# Nanobody swaps at a helical face of a Pseudonocardia ANTAR domain-containing protein

The nanobody covered a compact surface of an ANTAR domain-containing protein from Pseudonocardia: two helical stretches and the loop between them, where aromatic and aliphatic side chains lay among charged ones.

Target sequence: MNAHERRRLAALRTDRETVLAAAARLRHEAVQAHYAGLARPEMAFGLASVLELLAMRIADQQPDVRAHVVRVAREMTGDGMDRPSVRRTRRR

Starting nanobody: QLQLVESGGGLVQAGGSMRLSCAASGSISNSLDGWHRQAPGKQRELVAAILRTTTIYDDSVKGRFTISRDNTKNTVYLQMNSLKVEDTAVYYCARGSVGSGGEVYWGQGTQVTVSS

Predicted complex (target, then binder):
């Protein structure tokens, strides 16, 4: 296996972990919302299951689909959104 | 009117183990059961929850705590291993109906104190 293939496989593992982290965050927030009386968990749990299935088959996704799922997953976990100087006026 | 009673709390040394139990007075066929904790001066936070066979853990307890449910005893457990001083809190059992109404019931809490 050459260096390019090794880098690609490592990127796929990272993508899988990113999507799994988003599914876990979605379940965690759905539970919190339910206990706060704000929402029922069924929809969020269903969506988390879809993300988990996609993560298990991440290498089988078309590249543009994989890129989109990973981008959404990062937004859900805040990896690409928690940067300095962002949205000070949304709080308080 | 559902009642939840926690038990199993107390004092334990860091690195030790403890098991909390939450006995419910009635059953709900489809419920999200869980444990929350509140340390002095902090907000109550989710620790773990279970719906059917799916379990959810806060990142701070993953790999150390295990939630389980015995439907025949209508009891939810929290097995806590590798306890740390920062796990010190009042632990509350909660049961949320996933069906109509969406009611959430809370126990009175049990103190867990982890000494170094």
């Amino acid at each position: 296996m050459n260096a390019h293939e090794r880098r690609r496989l490592a990127a796929l593992r990272t993508d899988r972990e990113t999507v799994l982290a988003a599914a876990a965050r979605l379940r965690h927030e759905a539970v919190q919302a339910h206990y706060a009386g704000l929402a029922r968990p069924e929809m969020a749990f269903g969506l988390a299951s879809v993300l988990e299935l996609l993560a298990m088959r991440i290498a089988d996704q078309q590249p543009d689909v994989r890129a989109h799922v990973v981008r959404v997953a990062r937004e859900m976990t805040g990896d690409g959104m928690d940067r300095p100087s962002v949205r000070r006026t949304r709080r308080r | 009117q559902l009642q939840l009673v926690e038990s199993g709390g107390g004092l334990v040394q860091a690195g030790g183990s403890m098991r909390l139990s939450c006995a419910a007075s009635g059953s709900i066929s489809n419920s999200l059961d869980g444990w929350h904790r509140q340390a002095p001066g902090k907000q109550r936070e989710l620790v773990a929850a279970i719906l059917r066979t799916t379990t959810i853990y806060d990142d701070s307890v993953k790999g150390r705590f295990t939630i389980s449910r015995d439907n025949t005893k209508n009891t939810v457990y929290l097995q806590m291993n590798s306890l740390k001083v920062e796990d010190t809190a009042v632990y509350y059992c909660a049961r949320g109906s996933v069906g109509s109404g969406g009611e959430v019931y809370w126990g009175q809490g049990t103190q867990v104190t982890v000494s170094s």

All structures and binding outcomes here were computed, and none was measured. Numbering runs sequentially along each chain and follows no antibody scheme. Target residues are labelled as such, and all others belong to the binder. A script chose the swaps and applied them to the running best, initially the starting nanobody.

## L32F+G102Y+V104L

In CDR1, L32 lay against target V31, H34 and Y35 and made a backbone hydrogen bond to that tyrosine. In CDR3, G102 grazed target H34 and V104 rested on target Y35. For this variant, predicted affinity fell relative to the running best. No reliable pose emerged, and the loss could not be assigned to one swap.

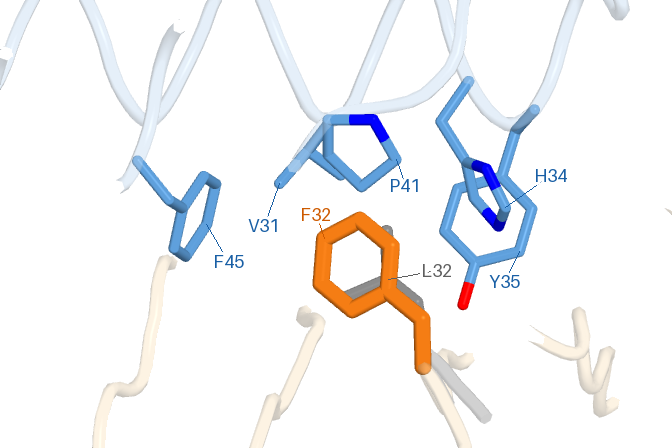
L32F near target V31, H34, Y35 and F45, with the old side chain gray, the new one orange and target residues blue. Here and below, any dashes link polar atoms that lie close in one sampled model; the description keeps to bonds found in a majority of the models.

## A49L+I56T+R95I

In CDR2, A49 touched target V31, and I56 sat among target R27, H28, V31 and F45. R95 in CDR3 only brushed target Y35. Once these swaps were introduced, the nanobody became a weaker predicted binder. Its placement was uncertain, though crowding at 49 or lost hydrophobic contact at 56 may have contributed.

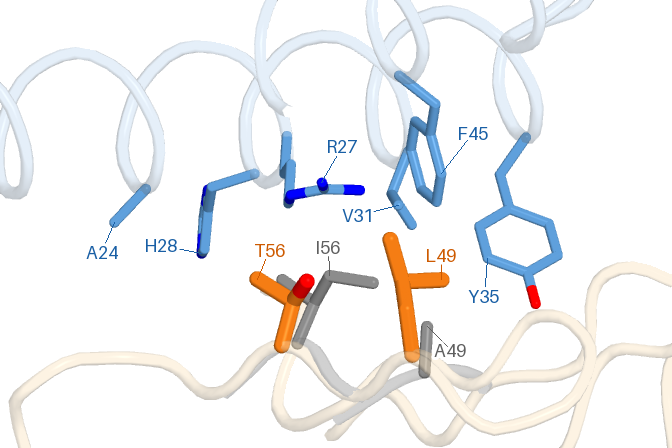
I56T and A49L laid onto the earlier design's pose, near target R27, H28, V31, Y35 and F45.

## I56Y+A94L

Both swaps enlarged contact residues: I56, beside target R27, H28, V31 and F45, and CDR3's A94, against target Y35. Modelled recognition of the target was poorer than in the running best. The variant had no dependable pose, but either site may have lacked room for the extra bulk.

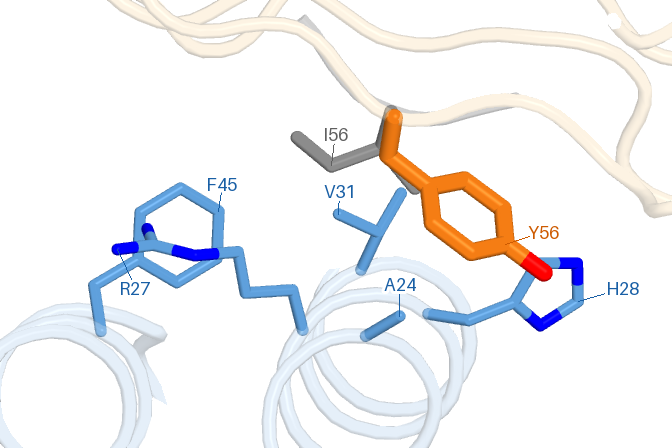
I56Y laid onto the earlier design's pose, beside target R27, H28, V31 and F45.

## D58Y+V104T

D58 in CDR2 hydrogen-bonded to target H28, and V104 leaned on target Y35. The computed verdict on this pair was detrimental. New contacts could not be read with confidence. Losing the aspartate's hydrogen bond was a plausible cost, although neither swap was tested alone.

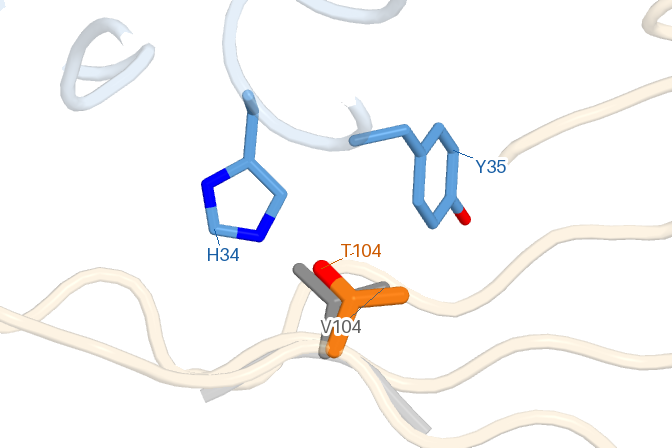
V104T beside target H34 and Y35.

## I56V

This swap trimmed one carbon from the side chain that met target R27, H28, V31 and F45. The variant was predicted to bind more strongly and became the running best. V56 kept the same neighbours, while G99 in CDR3 lost its backbone hydrogen bond to target R40. A smaller branched side chain may have fitted more comfortably, but the contacts alone did not explain the gain.

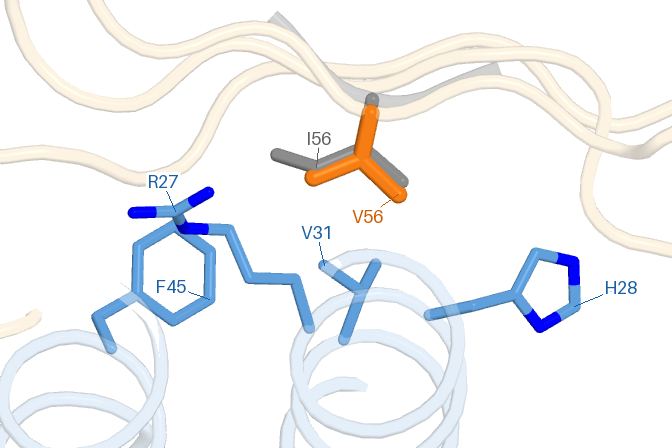
I56V among target R27, H28, V31 and F45.

## L32M+L51Y+S97P

L32 contacted target V31, H34 and Y35, L51 in CDR2 lay on target F45, and S97 in CDR3 skimmed target H34. Predicted affinity dropped below that of the running best. With no trustworthy model of the complex, the cause remained open.

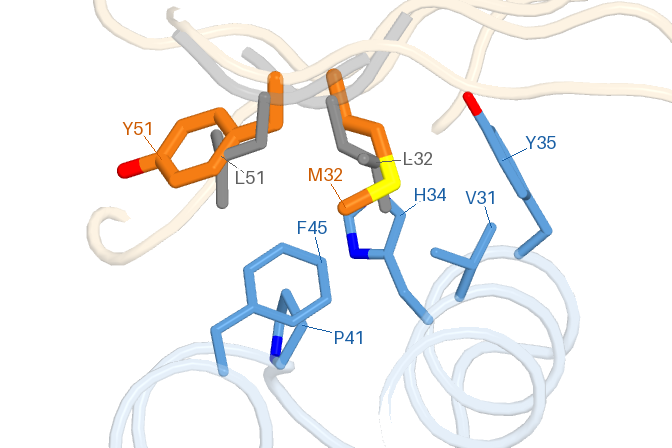
L32M and L51Y with target V31, H34, Y35, P41 and F45.

## S97P

S97, in marginal contact with target H34, was swapped alone. With proline there, the nanobody was predicted to bind about as tightly as before, and the swap was not kept. P97 remained at the fringe of target H34. A94 gained a backbone hydrogen bond to target Y35 while V98 lost one to target R40, changes that may have offset each other.

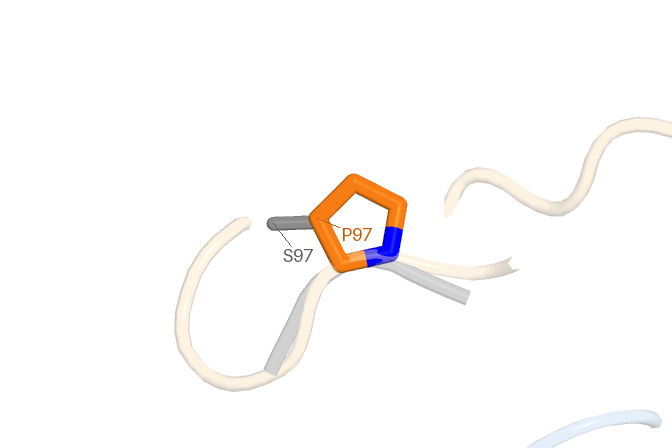
S97P, with no target residue close enough to be drawn.

## V56W

Tryptophan replaced the valine nestled among target R27, H28, V31 and F45. Predicted recognition was far poorer than in the running best, and no convincing pose was found. The indole was probably too large for a site where valine had outperformed even isoleucine.

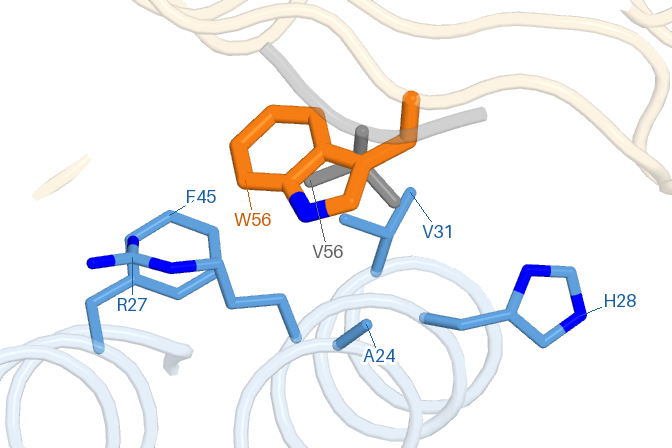
V56W with target A24, R27, H28, V31 and F45.

## L51Y+S97P+V98L

L51 touched target F45, and S97 grazed target H34. V98 lay against target P41 and E42, with a backbone hydrogen bond to target R40. The combination was computed to be detrimental. Its pose was unresolved. Since S97P alone had been neutral, the other swaps or their interplay with it seemed the likelier cause.

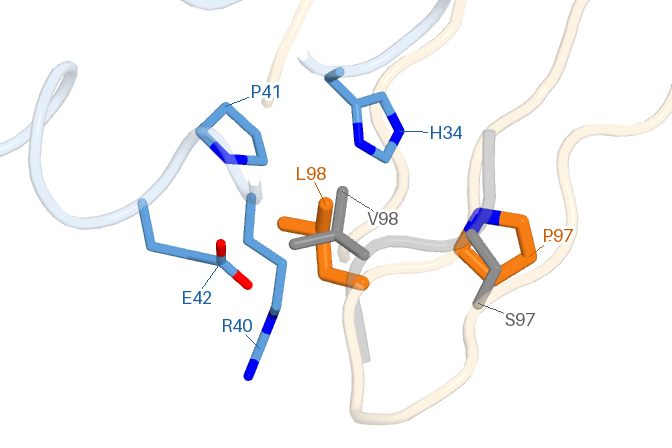
V98L and S97P near target H34, R40, P41 and E42.

## L32A+G96Q+G101W

L32 covered target V31, H34 and Y35. In CDR3, G96 lightly touched target H34 and Y35, and G101 had no steady partner. The variant was predicted to bind much less strongly than the running best and could not be placed reliably. Alanine may have left a hydrophobic gap, and replacing the glycines may have distorted the loop.

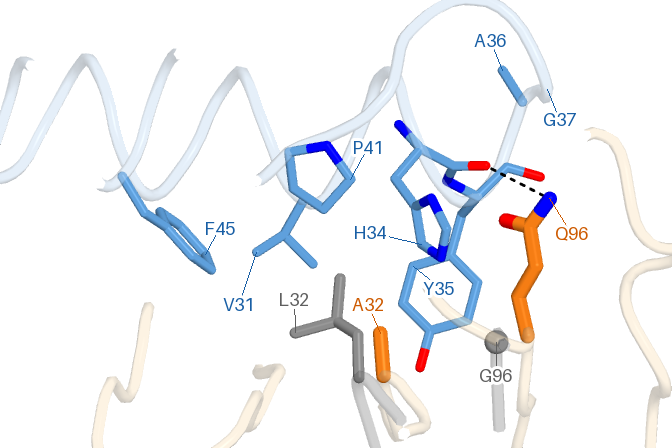
L32A and G96Q near target V31, H34, Y35, P41 and F45.

## V56N+R95E+S97H

V56 met target R27, H28, V31 and F45, whereas R95 and S97 only brushed target Y35 and H34, respectively. Predicted affinity fell steeply against the running best, leaving no credible pose. A polar amide in a largely hydrophobic contact could have been costly, as could the charge reversal at 95.

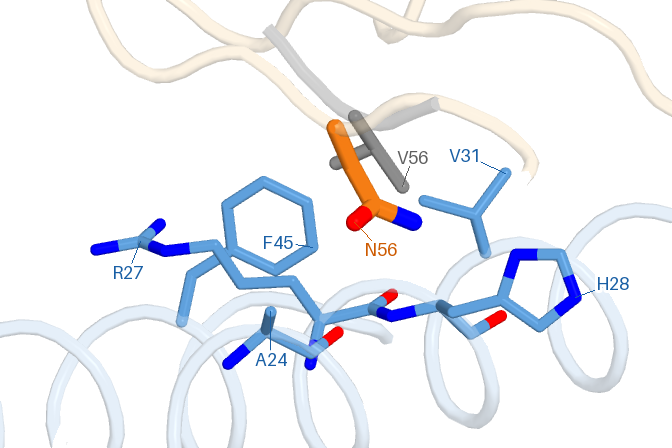
V56N among target A24, R27, H28, V31 and F45.

## V56L+R95K+G102A

V56 sat against target R27, H28, V31 and F45, R95 skimmed target Y35, and G102 had no persistent contact. With these swaps, the nanobody became a much weaker predicted binder of uncertain orientation. Leucine branches farther from the backbone than valine and may have fitted poorly, but its effect was not isolated.

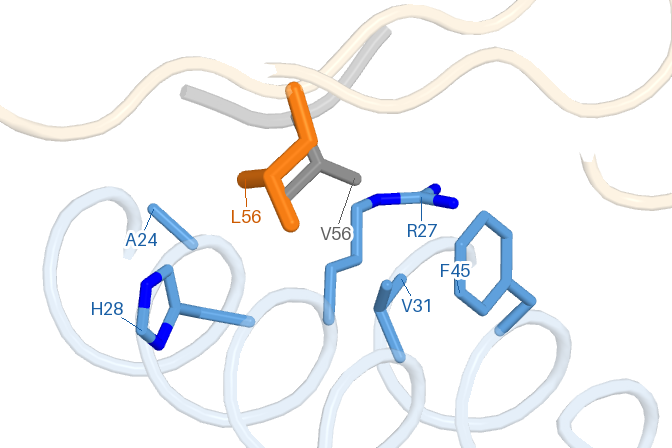
V56L beside target A24, R27, H28, V31 and F45.

## V98I

V98 rested on target P41 and E42 and made a backbone hydrogen bond to target R40. With isoleucine, modelled recognition was about equal to that of the running best, which stayed unchanged. I98 kept the packing but lost the hydrogen bond, suggesting that this bond was dispensable.

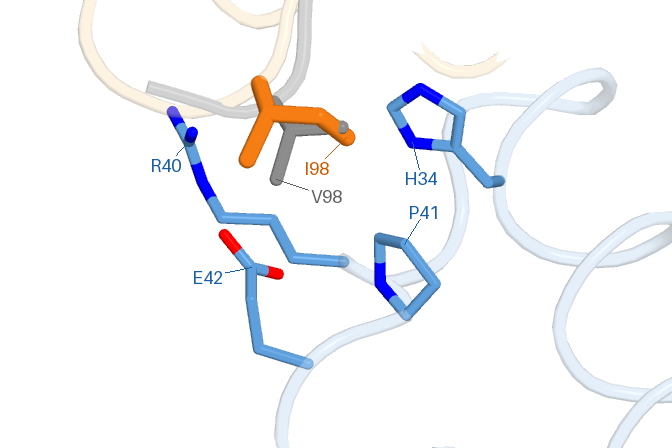
V98I near target H34, R40, P41 and E42.

## T54W

T54 in CDR2 lay against target R27 and F45. The computed verdict on tryptophan here was strongly detrimental, and the complex had no well-defined pose. Although aromatic rings can stack on arginine or phenylalanine, this position probably lacked the space.

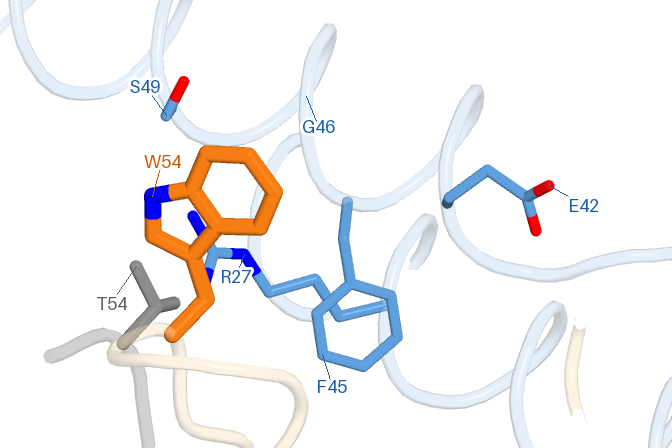
T54W with target R27, E42, F45, G46 and S49.

## G96A+V98G+S100F

Within CDR3, G96 grazed target H34 and Y35, V98 engaged target R40, P41 and E42, and S100 had no stable contact. The variant was expected to bind less strongly than the running best. Its geometry was uncertain, so lost valine packing and an altered loop shape were only possible explanations.

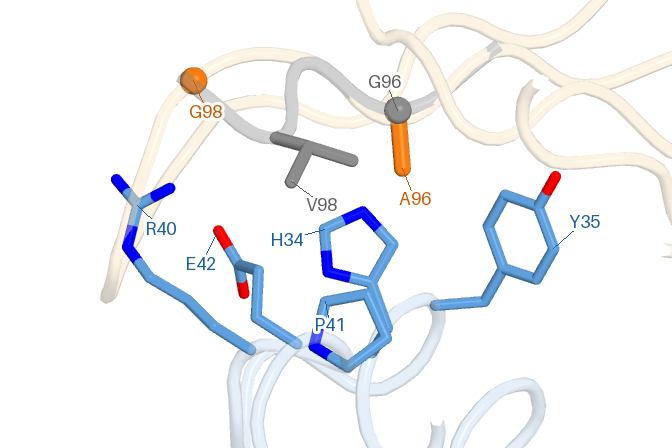
V98G and G96A laid onto the earlier design's pose, near target H34, Y35, R40, P41 and E42.

## G34H

G34 in CDR1 made a backbone hydrogen bond to target Y35. For the histidine variant, predicted affinity fell far below the running best. No reliable pose remained. The added side chain likely took up space that the target tyrosine needed to approach the backbone.

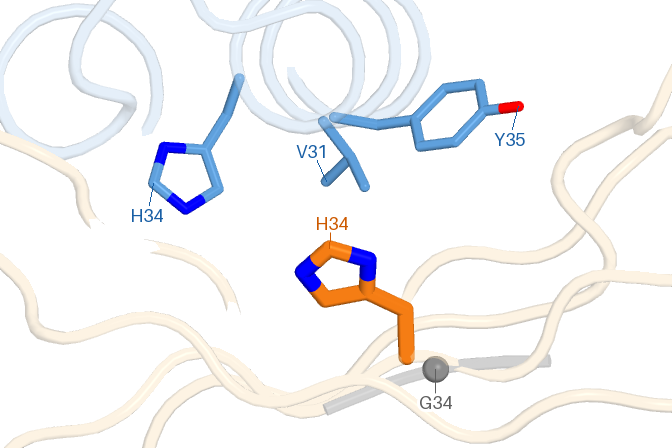
G34H beside target V31, H34 and Y35.

## V56S+V98Y+G99Y

V56 contacted target R27, H28, V31 and F45, V98 met target R40, P41 and E42, and G99 just reached target R40. Once swapped, the nanobody became a far weaker predicted binder with no settled placement. Serine may have given up hydrophobic packing, while the adjacent tyrosines may have crowded CDR3.

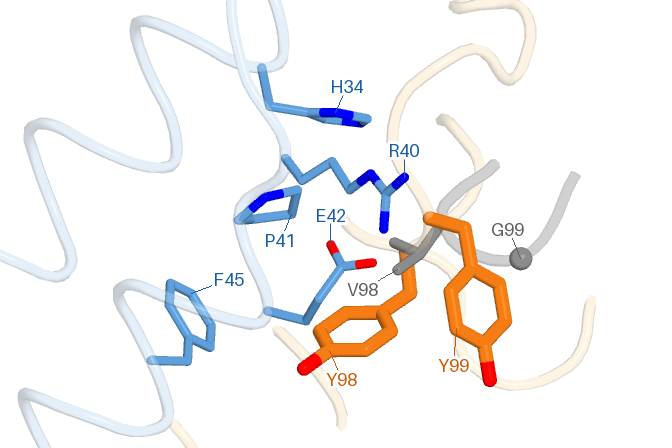
V98Y and G99Y near target H34, R40, P41, E42 and F45.

## L32M+D33P+S97P

L32 lay against target V31, H34 and Y35, its CDR1 neighbour D33 brushed target Y35, and S97 grazed target H34. Predicted recognition improved, and this variant became the running best.

M32 kept the backbone hydrogen bond to target Y35 and now packed against target V31, H34, P41 and F45. P33 stayed marginal, and P97 settled onto target H34. T54 lost contact with target R27, and V98 lost its bond to target R40 and its packing against target P41. Methionine's flexible reach and loop stiffening by proline may have outweighed those losses. L32M+S97P had fared worse alongside L51Y, so the accompanying swap evidently mattered.

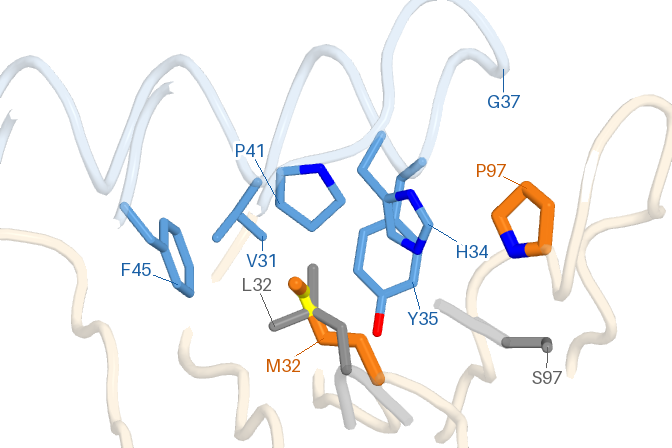
L32M and S97P with target V31, H34, Y35, G37, P41 and F45.

## L51Y+V104T

L51 rested on target F45, and V104 on target Y35. The variant was predicted to bind more strongly than the running best and replaced it.

Y51 packed against target P41, E42 and F45 and hydrogen-bonded to that glutamate. T104 stayed against target Y35 and added a hydrogen bond to its backbone, while P33 gained a backbone hydrogen bond to the same residue. Each new hydroxyl apparently found a partner without sacrificing packing. Both swaps had appeared in losing combinations, so their benefit may have depended on context, and neither could be credited alone.

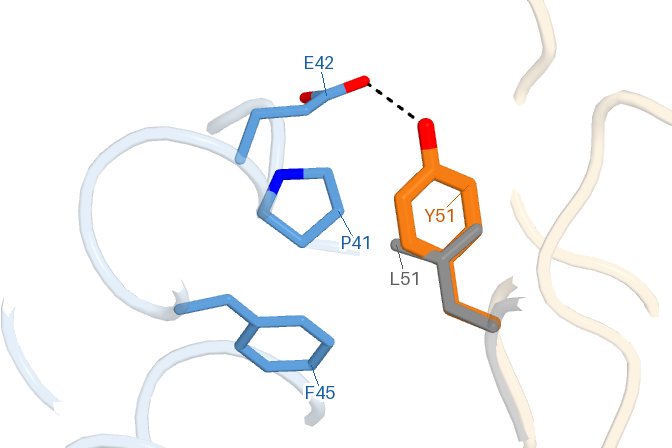
L51Y beside target P41, E42 and F45.

## L32M+D33P+L51Y+I56V+S97P+V104T

The overall best design carried these swaps. It was predicted to bind far better than the starting nanobody, with moderate confidence in the modelled interface.

Final sequence: QLQLVESGGGLVQAGGSMRLSCAASGSISNSMPGWHRQAPGKQRELVAAIYRTTTVYDDSVKGRFTISRDNTKNTVYLQMNSLKVEDTAVYYCARGPVGSGGETYWGQGTQVTVSS

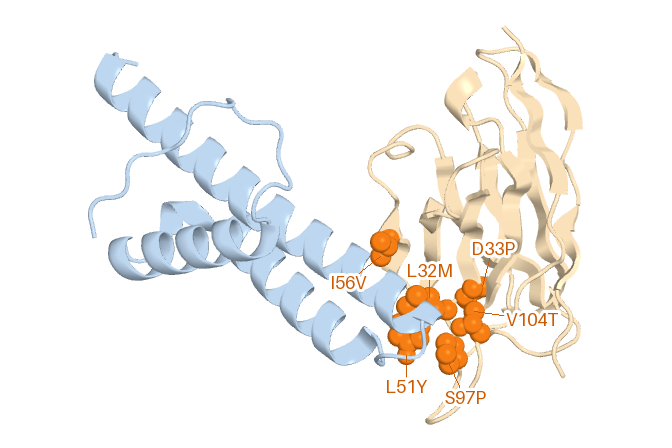
The whole final complex, with the target pale blue, the binder pale orange and side chains that differ from the start as orange spheres.

## What the predictions favored

The predictions favored a close fit around target Y35. The binder's backbone at 32, 33 and 34 hydrogen-bonded to it, while M32, H36, A49, A94 and T104 surrounded it. Glycine at 34 was strongly preferred to histidine, and combinations enlarging A49 or A94 fared worse.

Target V31 and F45 formed a hydrophobic patch best served by a small, branched, nonpolar residue at 56, with valine ahead of isoleucine. The best design also placed a flexible methionine at 32 across this patch, a compact threonine at 54 against target F45, and framework L46 against target H28 and V31. Around it, Y51 hydrogen-bonded to target E42 and D58 to target H28. Prolines at 33 and 97 and hydroxyl-bearing residues at 51 and 104 were favored in particular combinations, while position 98 accepted valine or isoleucine.

The clearest things to avoid were tryptophan at 54 or 56 and histidine at 34, each strongly disfavored alone. Polar residues or leucine at 56, alanine at 32 and tyrosine at 58 also warranted caution, although that evidence came only from combined swaps.